Interviewer: The target is the ribonuclease P protein component of a Gammaproteobacteria bacterium, possibly just one domain.
Its sequence is: MVAEWSFPRTRKLRKPDEFGRVYRDNQHRVRGQYFTVLAFSRFREVDNNCAGDTIRQSIGVTRLGVVVSKKVSKLAVQRNRIKRLIRESFRHQDFLPKGVDFVVIAKPKASQASNEQLVKELTDLWKKVHRRCATYSSP
The starting nanobody, numbered sequentially rather than by an antibody scheme, is: EVKLVESGGGLVQPGGSLRLSCAASGSIHDLFRMGWYRQTPGKQRDLVADIFEDVGPFYGDSVKGRFTISRDNTKNTVYLQMNSLKPEDTAVYYCYGDTFDMPQYWGQGTQVTVSS

Folding the sequences together gives this model.
């Protein structure tokens, strides 16, 4: 009944395979002026022990990968600012779906934007991707 | 607009080598993913290899250890070095690119034929 108010900080995409899977197989892309969000929902088919049919079930926790390359800014302090804003925006989401790998990719224009502009867009993008994940048709 | 132009295809004997090139032109700063797919008649396109801006390359299982993908970011060109070629590598090889903001881009394809 009680929703989790925060995601564990250790729920990051870390391995190249994990990023590569999202890049190749994402089901949803939402985009803005400063960011693109990729979403890969993880499902497995599970037998219903009582009925012998199969259903799709989300597996695992939702995770985040953050991509802010040197094309966005050569200054590490700028890249770290943008990474922090992305991570904080993710932590503030109350209703992100379970079992999704998200990758957020910053665009070069993000380096010129204020924190307020970046946070506003991230909030909008999280709402958009949540709607698309909810209508994708899985528990 | 992005345009992809493949080159380097041709006929080679089994055990031989070829090097494919794919040059991207136009407004290409945002190409995050580039790579190669191949298609034999009557089959879907299969991933051969791709390379991302931020992580190392990935290979399809049938080409691991034989093919090497590399990217020259100054020329926005991706290369596929194909060694130890086998008849089953015969296909049309398509270069492909993705900015994640627009539809994927595809080259017109280059034929690779491995025949004794």
């Amino acid at each position: 009944m009680v929703a989790e108010w925060s995601f564990p900080r250790t729920r990051k995409l870390r391995k190249p395979d994990e990023f590569g899977r999202v890049y190749r197989d994402n089901q949803h892309r939402v985009r803005g002026q400063y960011f693109t969000v990729l979403a890969f929902s993880r499902f497995r088919e599970v037998d219903n022990n009582c009925a012998g049919d199969t259903i799709r079930q989300s597996i695992g926790v939702t995770r985040l990968g953050v991509v802010v390359s040197k094309k966005v800014s050569k200054l590490a302090v700028q890249r770290n600012r943008i990474k922090r804003l992305i991570r904080e925006s993710f932590r503030h989401q109350d209703f992100l779906p379970k079992g999704v790998d998200f990758v957020v990719i910053a665009k070069p224009k993000a380096s010129q934007a204020s924190n307020e502009q970046l946070v506003k867009e991230l909030t909008d993008l999280w709402k958009k991707v949540h709607r698309r994940c909810a209508t994708y048709s899985s528990p | 607009e992005v345009k992809l132009v493949e080159s380097g295809g041709g006929l080679v004997q089994p055990g031989g080598s070829l090097r494919l090139s794919c040059a991207a032109s136009g407004s290409i700063h945002d190409l995050f993913r580039m790579g190669w797919y191949r298609q034999t008649p009557g089959k879907q396109r299969d991933l051969v290899a791709d390379i991302f801006e931020d992580v190392g390359p990935f290979y399809g299982d049938s080409v691991k250890g034989r093919f090497t993908i590399s990217r020259d970011n100054t020329k926005n060109t991706v290369y596929l070095q194909m060694n130890s070629l086998k008849p089953e590598d015969t296909a049309v090889y398509y270069c492909y690119g993705d900015t994640f903001d627009m539809p994927q881009y595809w080259g017109q394809g280059t034929q690779v034929t491995v025949s004794s």
What is the site like?

Designer: The target offers hydrophobic and aromatic residues, including Phe19 and Tyr23 on a helix and Val67 and Ile105 on strands. It also presents basic ones: Arg24, Arg29, Arg31, Lys71 and Lys107. All structures and effects here are computational predictions judged at the interface, not measurements.

Interviewer: Each step alters the template, the best nanobody so far. What does F58Y/P103D do?

Designer: It is expected to help, and becomes the template. In CDR3, Asp103 forms salt bridges with the target's Arg29 and Arg31, where proline had no stable contact. In CDR2, Tyr58 keeps the target's Asp17 but leaves Pro16 and Gly20. Complementary charge may explain the gain, though neither substitution is isolated.

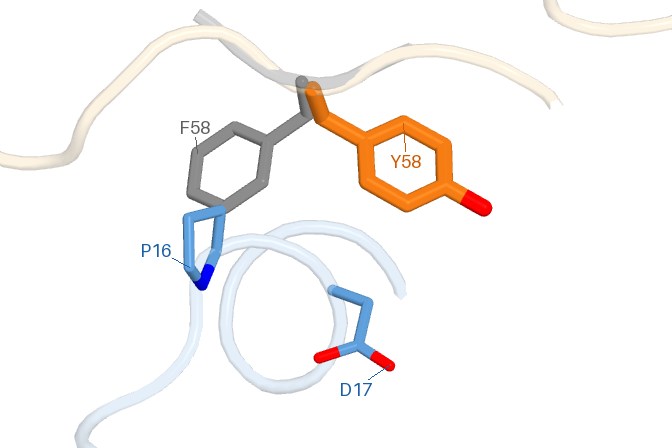
F58Y near the target's Pro16 and Asp17, with the old binder overlaid on the new pose, the old side chain gray, the new orange and target residues blue. Only one of the repeated predictions is pictured each time, with dashes for its possible hydrogen bonds; the text counts only contacts that most of the models share.

Interviewer: And D101Y, in CDR3?

Designer: It scores far below the template. Asp101 pairs with the target's Lys107, lies against Arg31 and makes a backbone hydrogen bond to Arg29. With tyrosine, no reliable pose emerges, suggesting that this basic patch prefers a small acid.

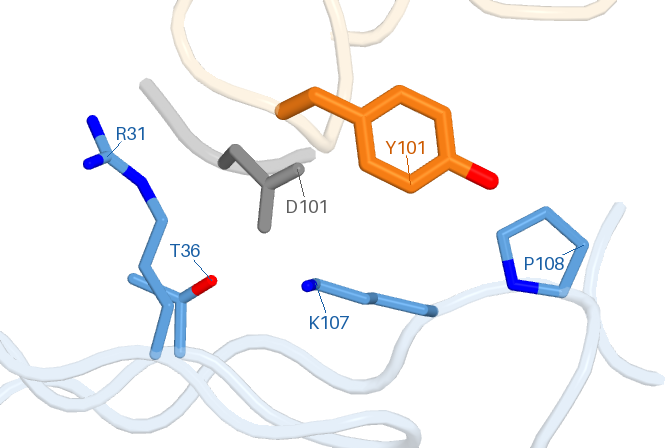
D101Y with the target's Arg31, Thr36 and Lys107.

Interviewer: What about M102V, next door?

Designer: The model makes this less likely to bind. Valine retains methionine's contacts with the target's Tyr23, Arg29 and Leu38, so these don't explain the drop. A longer, flexible side chain may simply fit better.

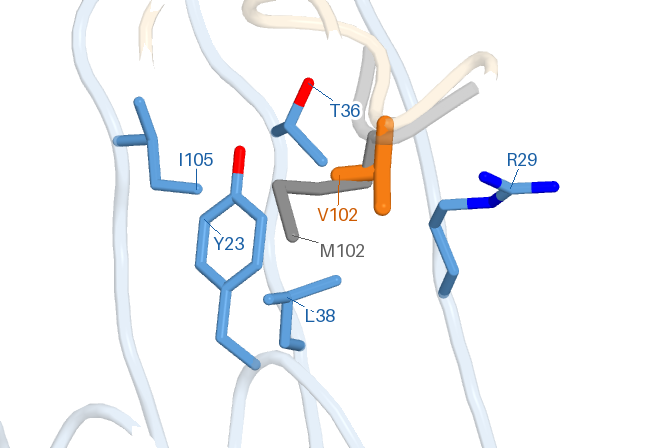
M102V with the target's Tyr23, Arg29 and Leu38.

Interviewer: How does L31D/E53N/D54V fare?

Designer: It is expected to hurt badly. The template has hydrogen bonds from CDR1's Leu31 backbone to the target's Lys71, and from CDR2's Asp54 to the target's Ser69 backbone, while Glu53 only grazes the site. The variant cannot be placed confidently, and no single substitution can be blamed.

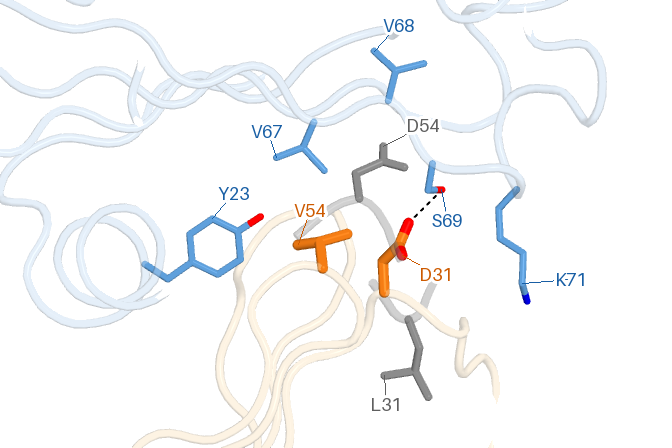
D54V and L31D with the target's Val67, Ser69 and Lys71.

Interviewer: And F32Y/F100V, in CDR1 and CDR3?

Designer: That scores about level, so the template stays. Tyr32 still meets the target's Tyr23 and Val67, trading Ile105 for Phe19. Val100 keeps only Ile105, whereas phenylalanine also reached Lys71, Lys107 and Pro108 and made a backbone hydrogen bond to Thr36. Gains elsewhere, including a hydrogen bond from the binder's Asp98 to Tyr23, may compensate.

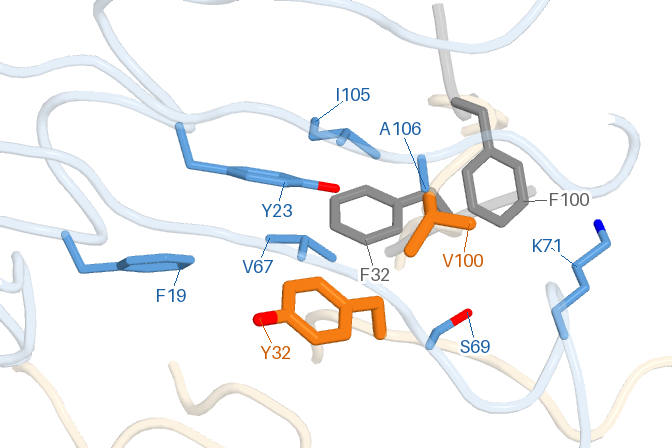
F100V and F32Y with the target's Phe19, Tyr23 and Ile105.

Interviewer: What happens with E53F/D54F?

Designer: By the model, binding becomes far less likely. Rings replace neighboring CDR2 acids, removing the side chain that bonds to the target's Ser69 backbone, and the pose becomes uncertain. Either substitution, or their combination, could be responsible.

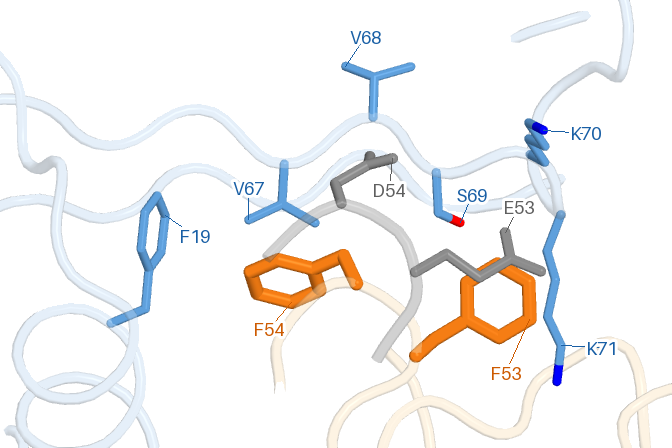
D54F and E53F with the target's Phe19, Val67 and Lys71.

Interviewer: And F52W/E53G/G56A, all in CDR2?

Designer: It scores below the template. Trp52 rests on the target's Phe19, where phenylalanine used Tyr23, and the binder's Val55 loses Phe19. Gly53 and Ala56 offer little contact. The larger ring may displace its neighbor, but that is inference.

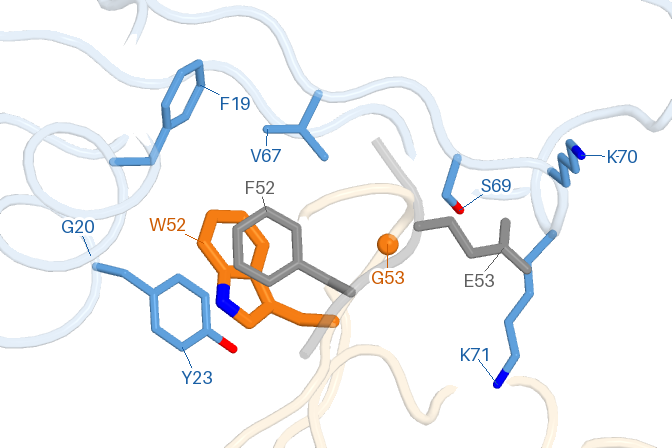
F52W and E53G with the target's Phe19, Tyr23 and Ser69.

Interviewer: What about E53D/D54Y/F100V?

Designer: Little change is expected, and the template stands. Asp53 gains a salt bridge to the target's Lys71, and Tyr54 exchanges the Ser69 hydrogen bond for packing against Val67. Val100 gives up Lys71 and Pro108, so gains and losses may cancel.

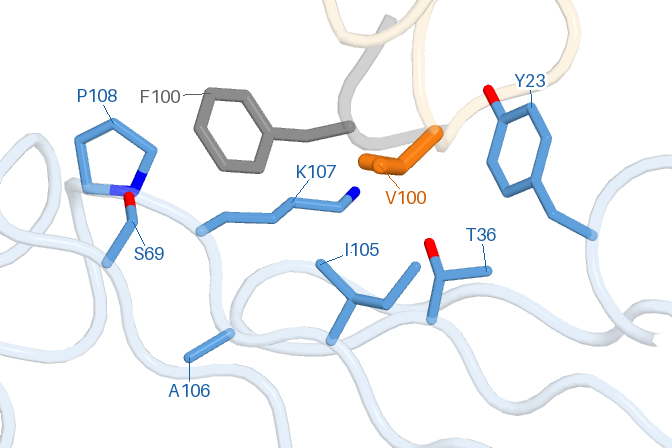
F100V with the target's Thr36, Ile105 and Lys107.

Interviewer: How does F32I/F52I/F100Y compare?

Designer: It scores above the template and replaces it. Tyr100 keeps the backbone bond to the target's Thr36, adds a hydrogen bond to Ser69, and lies along Ile105 through Pro108. Ile32 retains only Val67, while Ile52 reaches Phe19 as well as Tyr23. Tyrosine's hydroxyl and the slimmer isoleucines could each contribute.

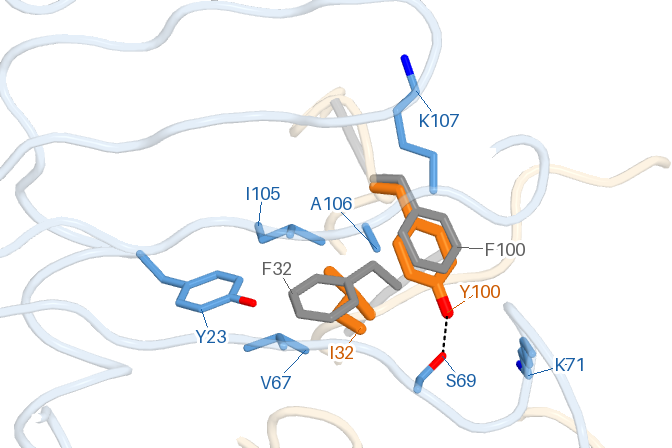
F100Y and F32I with the target's Val67, Ser69 and Ile105.

Interviewer: And L31F, in CDR1?

Designer: This substitution is expected to hurt. Either side chain merely brushes the target's Lys71, but the binder's Ile32 shifts from Val67 to Ile105, and Ile52 loses Phe19. The added bulk may disturb nearby packing.

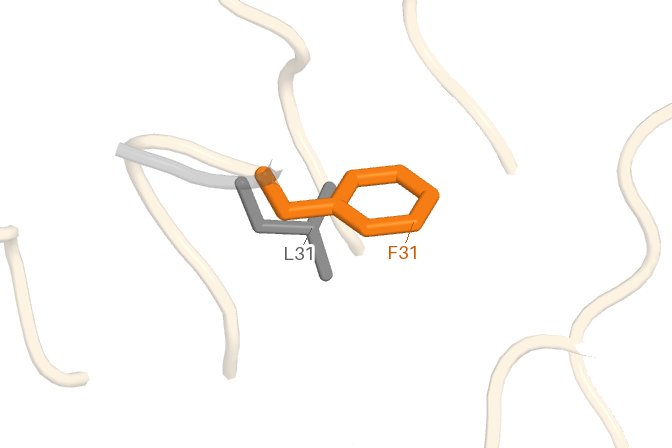
L31F, with no target residue close enough to draw.

Interviewer: What does D103G do?

Designer: It leaves the nanobody less likely to bind, by the model. Aspartate's salt bridge to the target's Arg31 disappears, and glycine makes no lasting contact. Since proline also lacked one, the acid probably contributed to the earlier gain.

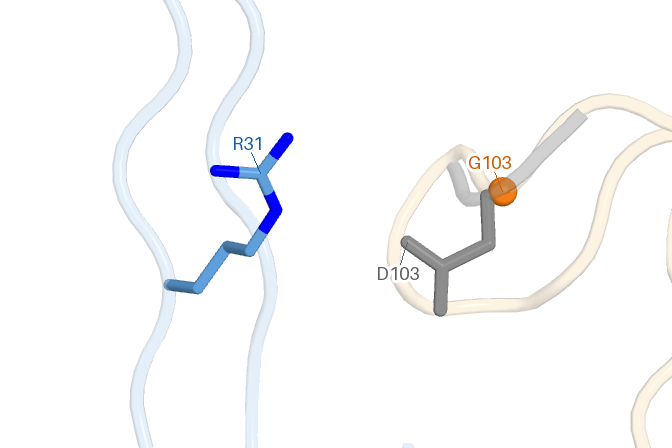
D103G with the target's Arg31.

Interviewer: And R33Y/I52Y/Y100N, one in each CDR?

Designer: The variant scores far lower. The binder's Arg33 sits unfavorably near the target's Arg24, but it and Ile52 both rest against Tyr23, while Tyr100 covers Ile105 through Pro108. Changing them together leaves no dependable pose, perhaps through lost packing or crowding.

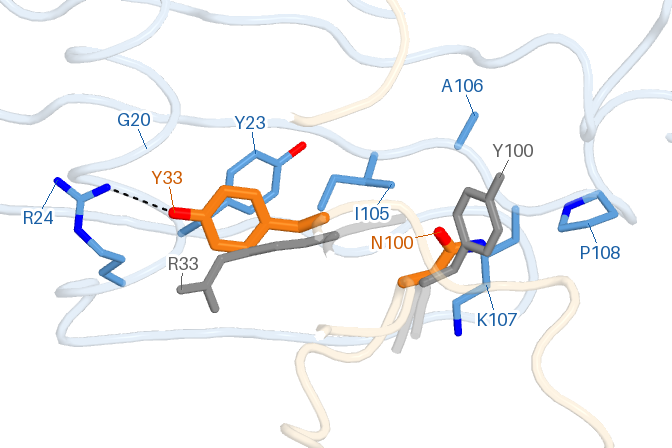
Y100N and R33Y with the target's Tyr23, Arg24 and Ile105.

Interviewer: What about D54F alone?

Designer: It is expected to help greatly, and is carried forward. Asp54 now only leans on the target's Ser69, whereas Phe54 nestles against Phe19, Tyr23, Val67 and Ile105. Covering that hydrophobic patch plausibly explains the gain. Earlier, this substitution came with E53F and a template still carrying Phe32 and Phe52, so context seems to matter.

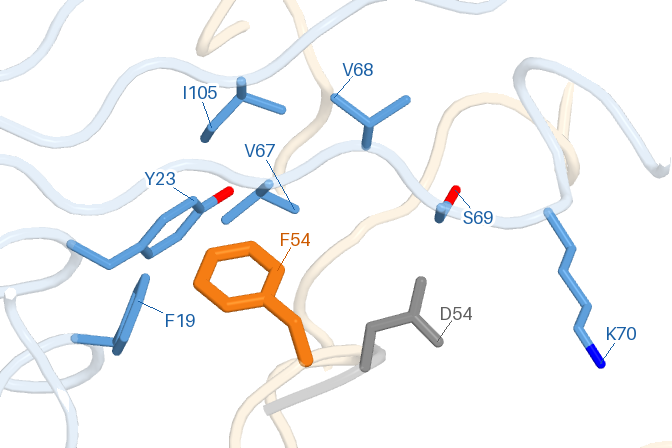
D54F with the target's Phe19, Tyr23, Val67 and Ile105.

Interviewer: How does I32V/I52Q do?

Designer: Predicted binding becomes much less likely. Both isoleucines touch the target's Tyr23, and Ile52 also meets Arg24. Shortening one and making the other polar leaves the pose unresolved, possibly because Tyr23 loses nonpolar cover.

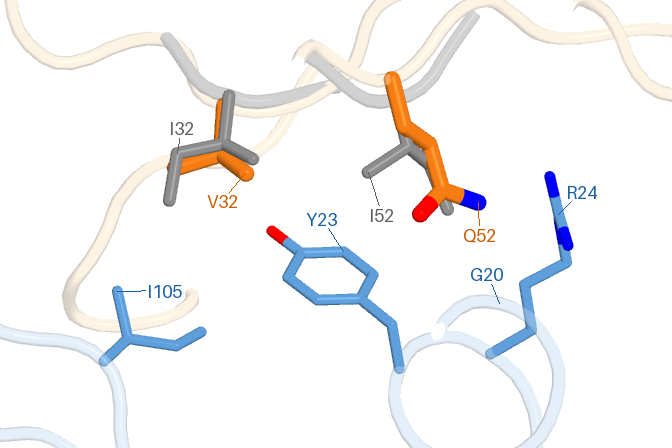
I52Q and I32V, overlaid on the earlier design's pose, with the target's Tyr23 and Arg24.

Interviewer: And E53F/V55G/G56I?

Designer: That scores far below the template. Phe53 forfeits glutamate's salt bridge to the target's Lys71, and Gly55 abandons valine's packing against Pro16, Phe19 and Gly20. Ile56 picks up Pro16, apparently too little compensation.

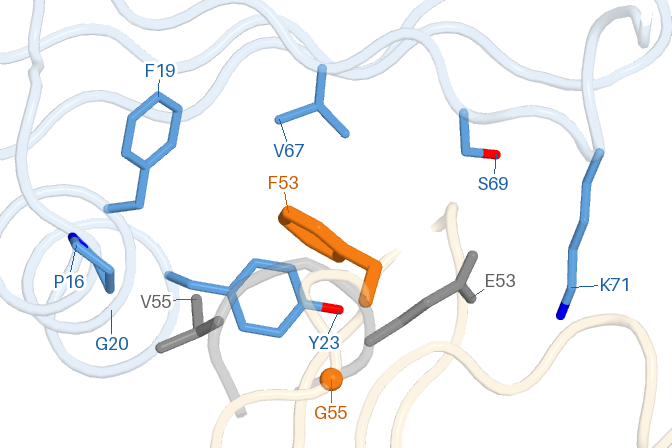
E53F and V55G with the target's Pro16, Phe19 and Lys71.

Interviewer: Which design is best overall?

Designer: The one carrying F32I/F52I/D54F/F58Y/F100Y/P103D. It scores far above the start, with a confidently predicted interface.
Its sequence is: EVKLVESGGGLVQPGGSLRLSCAASGSIHDLIRMGWYRQTPGKQRDLVADIIEFVGPYYGDSVKGRFTISRDNTKNTVYLQMNSLKPEDTAVYYCYGDTYDMDQYWGQGTQVTVSS

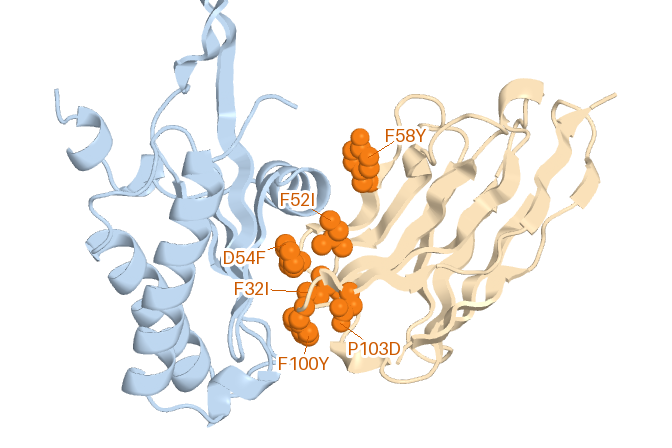
The final complex, with the target pale blue, the binder pale orange and side chains differing from the start as orange spheres.

Interviewer: What does this target want from a binder?

Designer: The predictions favor a hydrophobic center with acids around it. The binder's Phe54 covers the target's Phe19, Tyr23, Val67 and Ile105, supported by aliphatic side chains at 32, 52 and 55. Tyr100 lays a ring along Ile105, Lys107 and Pro108, and Met102 suits the surface by Leu38 better than valine.

The binder's Asp50, Glu53 and Asp101 pair with the target's Arg24, Lys71 and Lys107, respectively, while Asp98 hydrogen-bonds to Tyr23. Aspartate is also favored at 103, although its salt bridge is not evident in the final model.

The predictions argue against tyrosine at 101, phenylalanine at 31, valine at 102 and glycine at 103. Phenylalanine at 53, glutamine at 52 and glycine at 55 also look risky, but appear only alongside other substitutions.